# Mutating a minibinder against ZapA

The target is cell division protein ZapA from Bacillota.

Target sequence: MVSRKKEIAKVAVEIFGEKYVIKGPEDPDYIQLLADRVDQKMHELSIKCPNLSVSKLAVLTAINLADELSKLQEDYDHLVNLLEEKKRLGSLEAEMGPRLRQSQAT

Starting binder sequence: MDEDKELIKKLRKELAGLLALIMIVLEIAAEDGDFSKEELEELKKRVEEAAKKFGAKYLDIEKS

Predicted structure:
């Protein structure tokens, strides 16, 4: 009587020296991974841009993640378009191929 | 062919993950008071809309 996907996880994490609780219908280990990735990115950027407030560092981190997101979304959209083209071409070949073979049967 | 579908699935998961990271970071940004929640709300709406597109699950974050 358990589905991990339906339960609300509650995970205590530490991000850039502050403690948070993250809740949601996600795997607790994945939530921890997300928190660790945010923490790592914030630390990386704090080295490049010292003396930012945590709030400004967080906004800068979000901008950098949005840039990564935009690039990944372009790859996703491109792949989806390619697969849709393959599906259309495959359907046309399936319709034409058997029909042509039937008419030219030896 | 199954490889292409697995790549799509992986990319969707990565997109959802990045959106979740951005949502976490924007909540942190709102807590320190340099930016009002109103100034960040438009960015959060855009991120939430994108998150729904890729099936990212809502995560609630509170400072403890």
């Amino acid at each position: 009587m358990v589905s991990r996907k339906k339960e609300i996880a509650k995970v205590a994490v530490e991000i850039f020296g502050e403690k948070y609780v993250i809740k949601g219908p996600e795997d607790p280990d994945y939530i921890q991974l997300l928190a660790d990735r945010v923490d790592q990115k914030m630390h990386e950027l704090s080295i490049k841009c010292p003396n930012l407030s945590v709030s400004k560092l967080a906004v800068l981190t979000a901008i950098n993640l949005a840039d990564e997101l935009s690039k990944l979304q372009e790859d996703y959209d491109h792949l989806v378009n390619l697969l849709e083209e393959k599906k259309r071409l495959g359907s046309l070949e399936a319709e034409m191929g058997p029909r042509l073979r039937q008419s030219q049967a030896t | 062919m199954d490889e292409d579908k697995e790549l799509i699935k992986k990319l969707r998961k990565e997109l959802a993950g990045l959106l979740a990271l951005i949502m976490i970071v924007l909540e942190i940004a709102a807590e320190d008071g340099d930016f009002s929640k109103e100034e960040l709300e438009e960015l959060k709406k855009r991120v939430e809309e994108a998150a729904k597109k890729f099936g990212a699950k809502y995560l609630d974050i509170e400072k403890s």

All structures here, and all verdicts on binding, are computed rather than measured.

## Mutant 1: D4S, D32G and I61V

In the binder's first helix, D4 touches target L83 and forms a salt bridge with K86, while D32 hydrogen-bonds to the backbone of target S55. On the binder's strand, I61 rests against target Y20 and I22.

Relative to the starting design, these mutations are predicted to benefit binding, and the mutant becomes the current lead. S4 and G32 only graze the target, while V61 keeps both neighbors. The aspartate contacts seem dispensable, but nothing in the new contacts explains the gain.

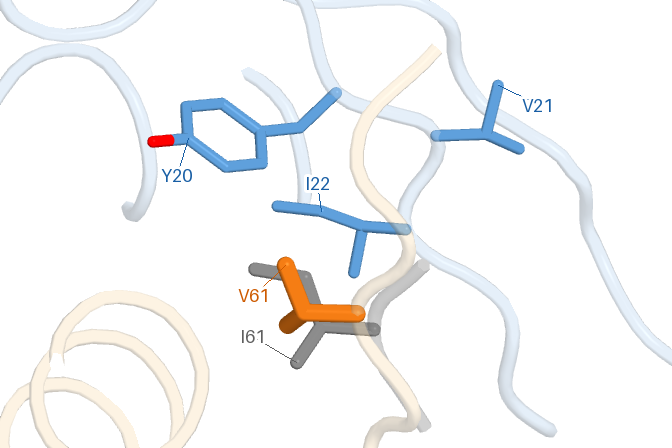
I61V beside target Y20, V21 and I22, with the old side chain gray, the new one orange and target residues blue. Dashes in these pictures mark polar contacts in a single prediction; the description keeps to bonds found in a majority of the models.

## Mutant 2: E14R and D34L

Binder E14, in the first helix, brushes target L72. Loop residue D34 hydrogen-bonds to target S53 and touches S55 and K56.

Following these mutations, the binder is expected to bind less tightly, so both are dropped. R14 settles against target L72, but L34 loses the S53 bond, and binder A29 loses its backbone bond to target S55. Leucine may suit this polar patch poorly, although its effect is not isolated.

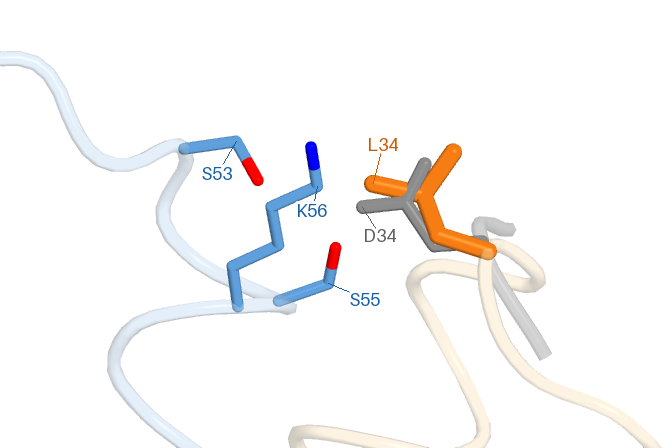
D34L beside target S53, S55 and K56.

## Mutant 3: S4R, L18F and V61K

Binder S4 grazes target L79 and L83. Midway along that helix, L18 meets target E68, L69 and L72, while the strand's V61 covers target Y20 and I22.

Taken together, the mutations appear to strongly disfavor modelled binding and are discarded. The binder cannot be placed reliably, leaving no contacts to inspect. One possible cause is the cost of putting charged K61 against a hydrophobic surface.

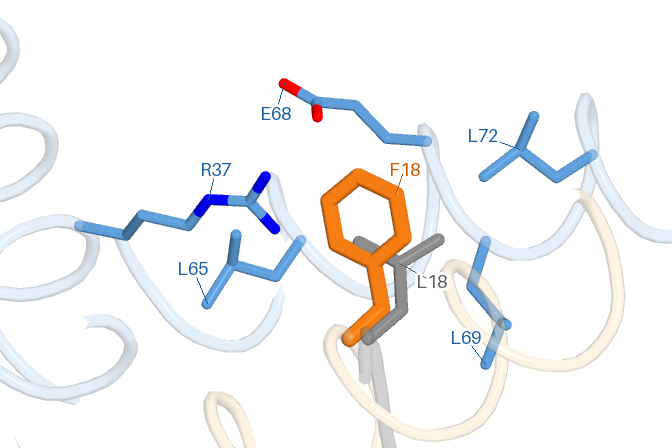
L18F with target R37, L65, E68, L69 and L72.

## Mutant 4: L15E, L59F and D60N

In the first helix, L15 contacts target L69, L72, Q73 and Y76. Loop residue L59 touches target I22 and I31, and strand residue D60 pairs its backbone with target K23.

The short version: predicted binding is much worse, and the current lead stands. E15 retains only target L69 and L72, F59 adds target G24, E26 and L34, and N60 preserves the pairing. Burying a carboxylate among leucines is a plausible penalty, though phenylalanine could also crowd its site.

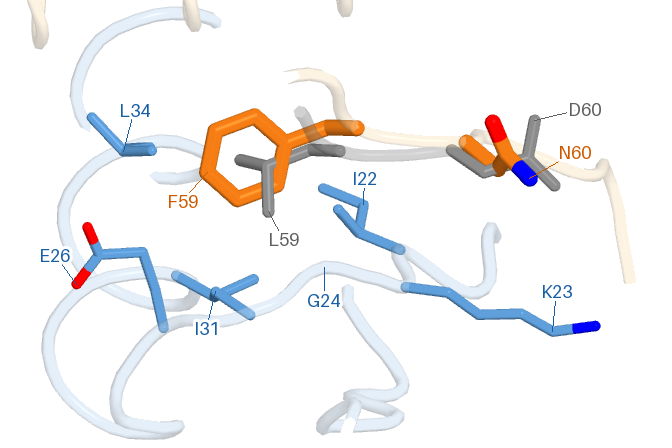
L59F and D60N near target I22, K23, G24, E26, I31 and L34.

## Mutant 5: A29Y and L59T

Late in the first helix, A29 makes a backbone hydrogen bond to target S55. Binder L59 lies against target I22 and I31.

Relative to the current lead, this pair is predicted to be highly detrimental to binding, and neither mutation is kept. No trustworthy bound arrangement emerges. The shorter, more polar threonine may cover the hydrophobic patch poorly, or the tyrosine may be at fault.

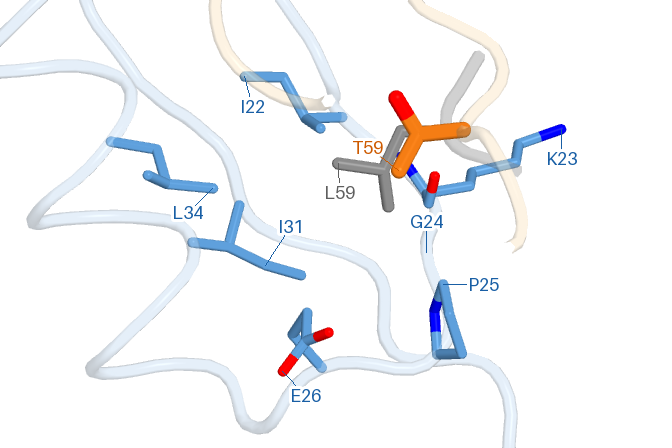
L59T near target I22, P25, I31 and L34.

## Mutant 6: L21Q and I22M

These positions are neighbors in the first helix. Binder L21 touches target L34, R37, V38 and L65, and binder I22 touches target L65 and L69.

Following both mutations, the binder is expected to bind more tightly and becomes the current lead. Q21 keeps the same partners, M22 trades target L69 for A66, and binder L18 loses target L72. Flexible methionine may fit better, or glutamine may suit the vicinity of charged target R37; the two effects cannot be separated.

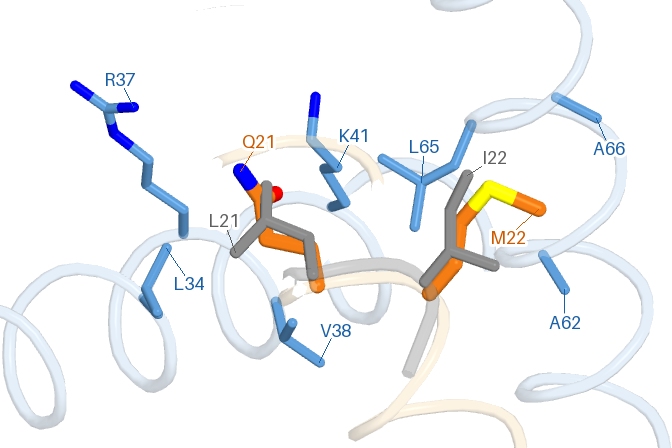
L21Q and I22M among target L34, R37, V38, L65 and A66.

## Mutant 7: A20Q

Binder A20, in the first helix, touches only target L34.

Taken on its own, A20Q appears to favor binding in the prediction, and it joins the current lead. Q20 keeps that contact and hydrogen-bonds to target E26. Binder K13 and K57 also gain packing against target Y30 and E26, respectively. The amide probably helps by reaching a polar partner that alanine cannot.

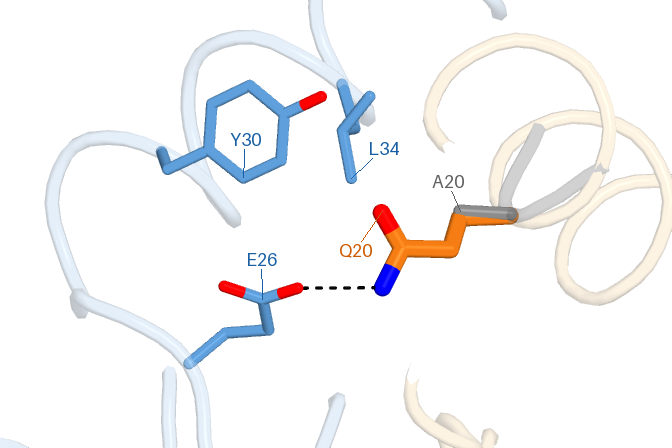
A20Q beside target E26, Y30 and L34.

## Mutant 8: D60T

Binder D60 pairs with target K23, backbone to backbone.

The short version for D60T: little change in predicted binding, so it is not adopted. T60 keeps the pairing, and salt bridges appear from binder K57 to target E26 and binder E62 to target K23. A main-chain bond presumably depends little on the side chain.

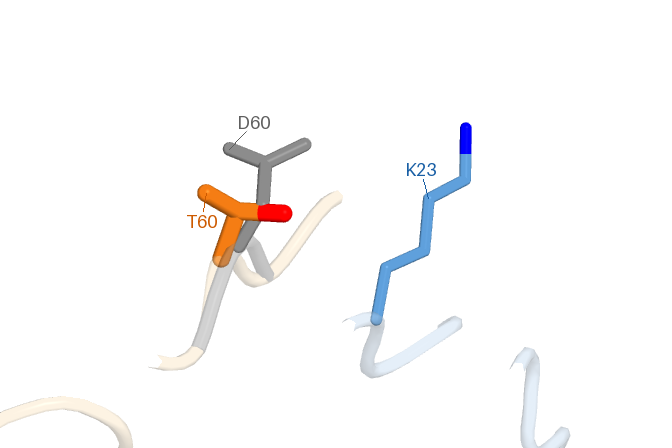
D60T beside target K23.

## Mutant 9: D34E, F54Y and D60T

Binder D34 bonds to target S53 and touches S55. In the second helix, F54 leans on target Q73 and Y76, while the strand's D60 pairs with target K23.

This combination is predicted to be neutral for binding, and the current lead stays. E34 and T60 preserve the old contacts, Y54 adds a hydrogen bond to target Q73, and binder V25 loses target A58. The added bond may merely replace one with water.

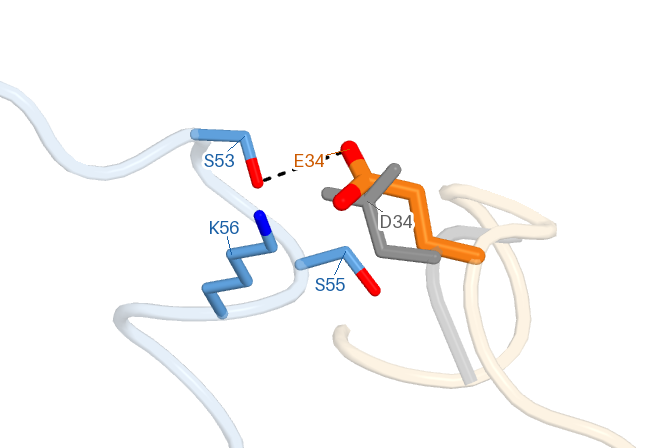
D34E beside target S53, S55 and K56.

## Mutant 10: K5E and L15I

Early in the first helix, K5 has no consistent target partner. Binder L15 sits among target L69, L72, Q73 and Y76.

Following these mutations, the binder is expected to bind about as tightly as the current lead, which is retained. E5 forms a salt bridge with target K87, perhaps too exposed to matter. I15 loses target Q73 but keeps its hydrophobic partners.

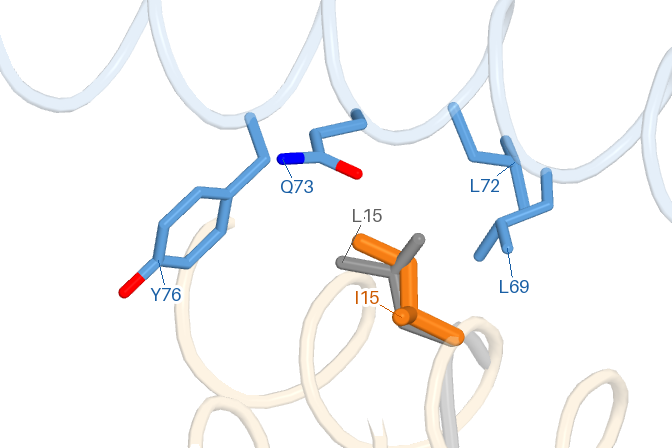
L15I among target L69, L72, Q73 and Y76.

## Mutant 11: L15I

Here only binder L15 changes, at its site against target L69, L72, Q73 and Y76.

On its own, L15I appears neutral for computed binding and is not kept. I15 holds all those contacts, and binder L18 regains target L72. The site seems to accept either branching pattern in a hydrophobic side chain.

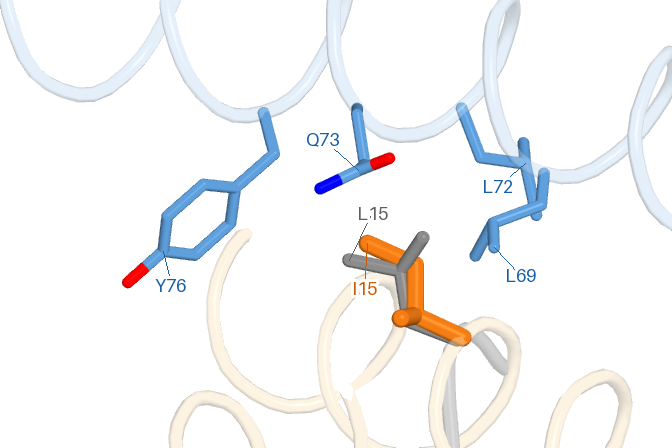
L15I facing target L69, L72, Q73 and Y76.

## Mutant 12: K63P

At the end of the binder's strand, K63 touches target Y20 and forms a salt bridge with E18.

In short, no real change in binding is predicted, and lysine stays. P63 only skims target K19 and Y20, while binder S64 gains packing against both but loses a hydrogen bond to the K19 backbone. The salt bridge probably contributes little.

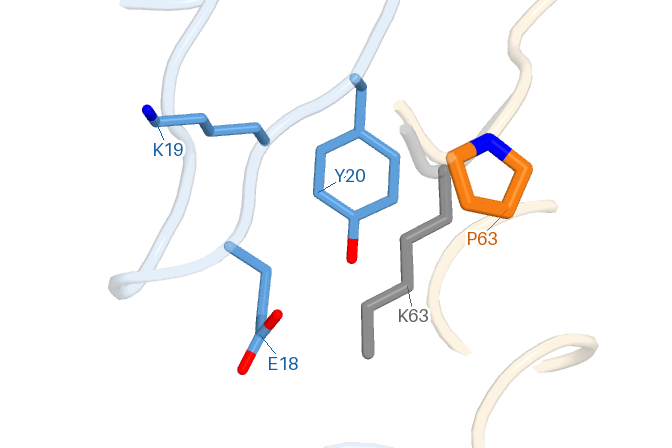
K63P near target E18, K19 and Y20.

## Mutant 13: L15I and D60I

Binder L15 contacts target L69, L72, Q73 and Y76, and binder D60 pairs with target K23.

Relative to the current lead, the mutations are computed to be neutral for binding, and neither is retained. I15 gives up target Q73, while I60 maintains the pairing. Tolerance of a nonpolar residue again suggests that position 60 works through its backbone.

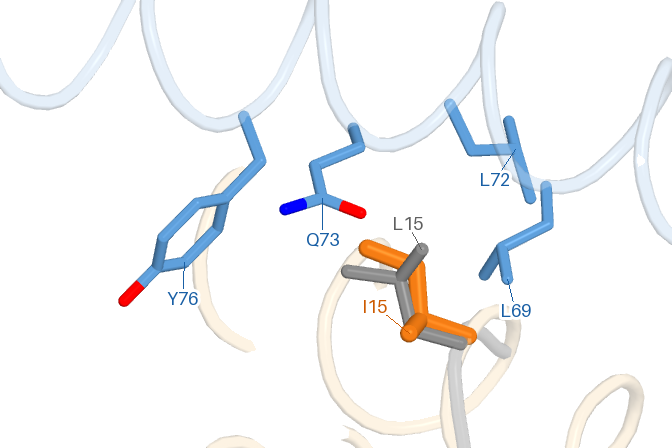
L15I against target L69, L72, Q73 and Y76.

## Mutant 14: L18I and Q21M

In the first helix, L18 touches target E68 and L69, and Q21 touches target L34, R37, V38 and L65.

Following this pair, modelled binding is about as tight as before, so the current lead remains. I18 adds target L65, and M21 keeps glutamine's partners. Leucine, glutamine and methionine all reach the same residues from position 21, suggesting that an amide is not essential there.

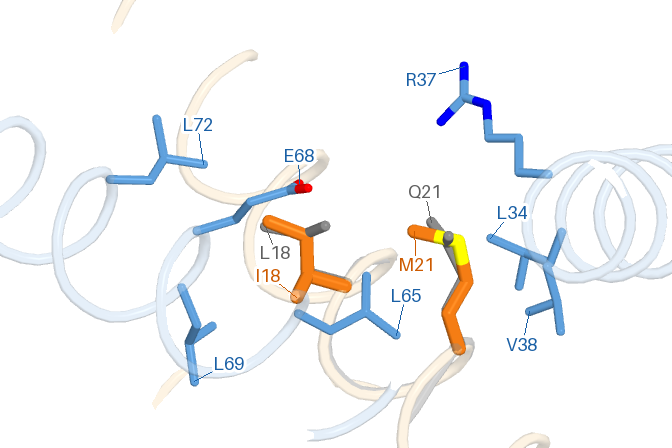
Q21M and L18I among target L34, R37, V38, L65, E68 and L69.

## Mutant 15: L11V, D34E and D60T

First-helix residue L11 lies against target L72 and Y76. Binder D34 engages target S53 and S55, and binder D60 pairs with target K23.

Taken together, the mutations appear neutral for predicted binding and are set aside. The smaller V11 still reaches both partners, which may explain its tolerance. T60 keeps its pairing, and E34 adds a salt bridge to target K56 without evident net benefit.

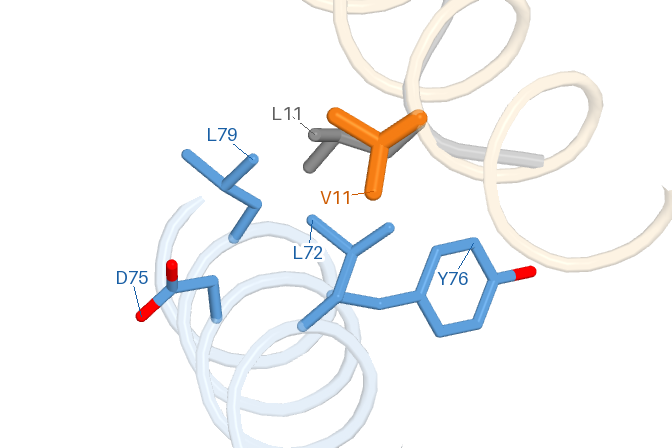
L11V near target L72, D75, Y76 and L79.

## Mutant 16: L26I and A29F

Toward the end of the first helix, L26 touches target A62, and the A29 backbone bonds to target S55.

The short version: expected binding hardly changes, and the current lead holds. I26 has no stable contact, whereas F29 exchanges the bond for packing across target S55, A58, V59 and A62. Binder D34 disengages from target S53 and S55. New packing may offset these losses, and bulk alone seems unlikely to explain the A29Y and L59T result.

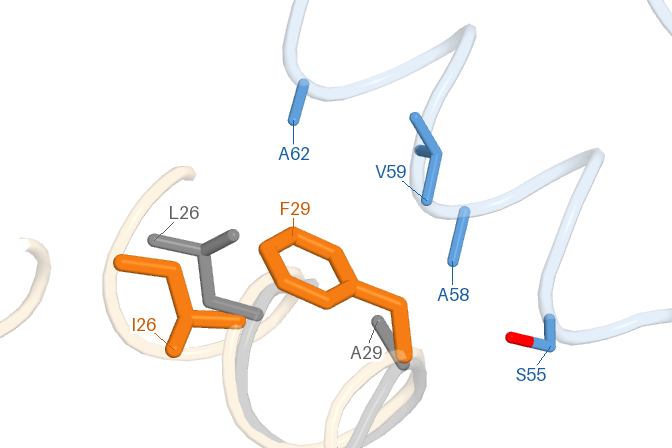
A29F and L26I beside target S55, A58, V59 and A62.

## Mutant 17: L18F and E62I

Binder L18 touches target E68 and L69, and strand residue E62 pairs its backbone with target V21.

Relative to the current lead, these mutations are predicted to be neutral for binding and are not carried forward. F18 adds target L65 and L72, while I62 keeps the pairing and touches target K23. Because phenylalanine fits here, V61K or S4R more plausibly explains mutant 3, although the surrounding sequence differs.

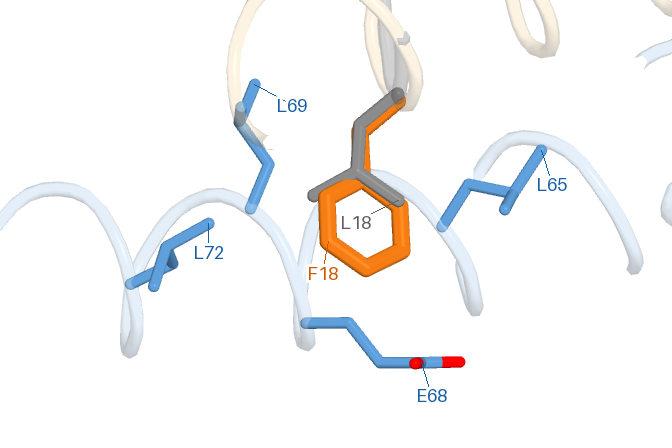
L18F among target L65, E68, L69 and L72.

## The design carrying D4S, A20Q, L21Q, I22M, D32G and I61V

Mutant 7 is the best design overall, with predicted binding far better than that of the starting design.

Final binder sequence: MDESKELIKKLRKELAGLLQQMMIVLEIAAEGGDFSKEELEELKKRVEEAAKKFGAKYLDVEKS

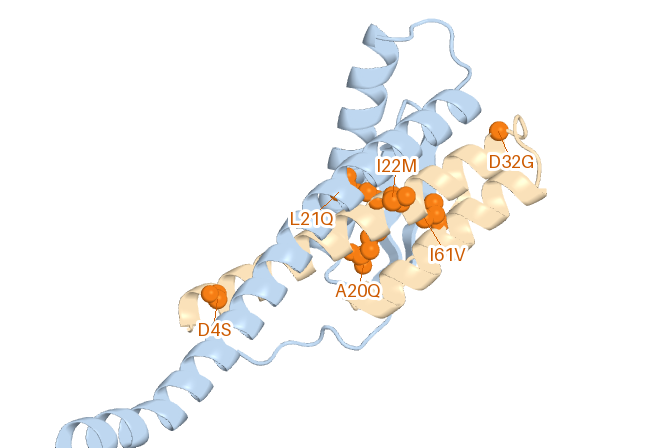
The final complex, with the target pale blue, the binder pale orange and side chains that differ from the start as orange spheres.

## What ZapA wants from a binder

The predictions favor a long helix with a largely hydrophobic face. Binder L7, I8, L11, L15, L18, L19 and M22 follow the target helix from L65 to L83, while binder I24, V25 and I28 cover a patch including target V38, M42 and A58. Nonpolar alternatives are tolerated at positions 11, 15 and 18. Position 21 accepts glutamine or methionine, and glutamine at 20, reaching target E26, is the only gain traced to a single mutation.

They also favor a strand that pairs with target K23 and V21. Binder positions 60 and 62 bond through the backbone and accept varied side chains, whereas 59 and 61 seem best kept aliphatic. In the loop, aspartate or glutamate at 34 supplies a partner for target S53.

The mutations most plausibly worth avoiding are charges at binder positions 15 and 61, threonine or phenylalanine at 59, and leucine at 34, although each is tested only in combination. Extra peripheral salt bridges bring no clear predicted benefit.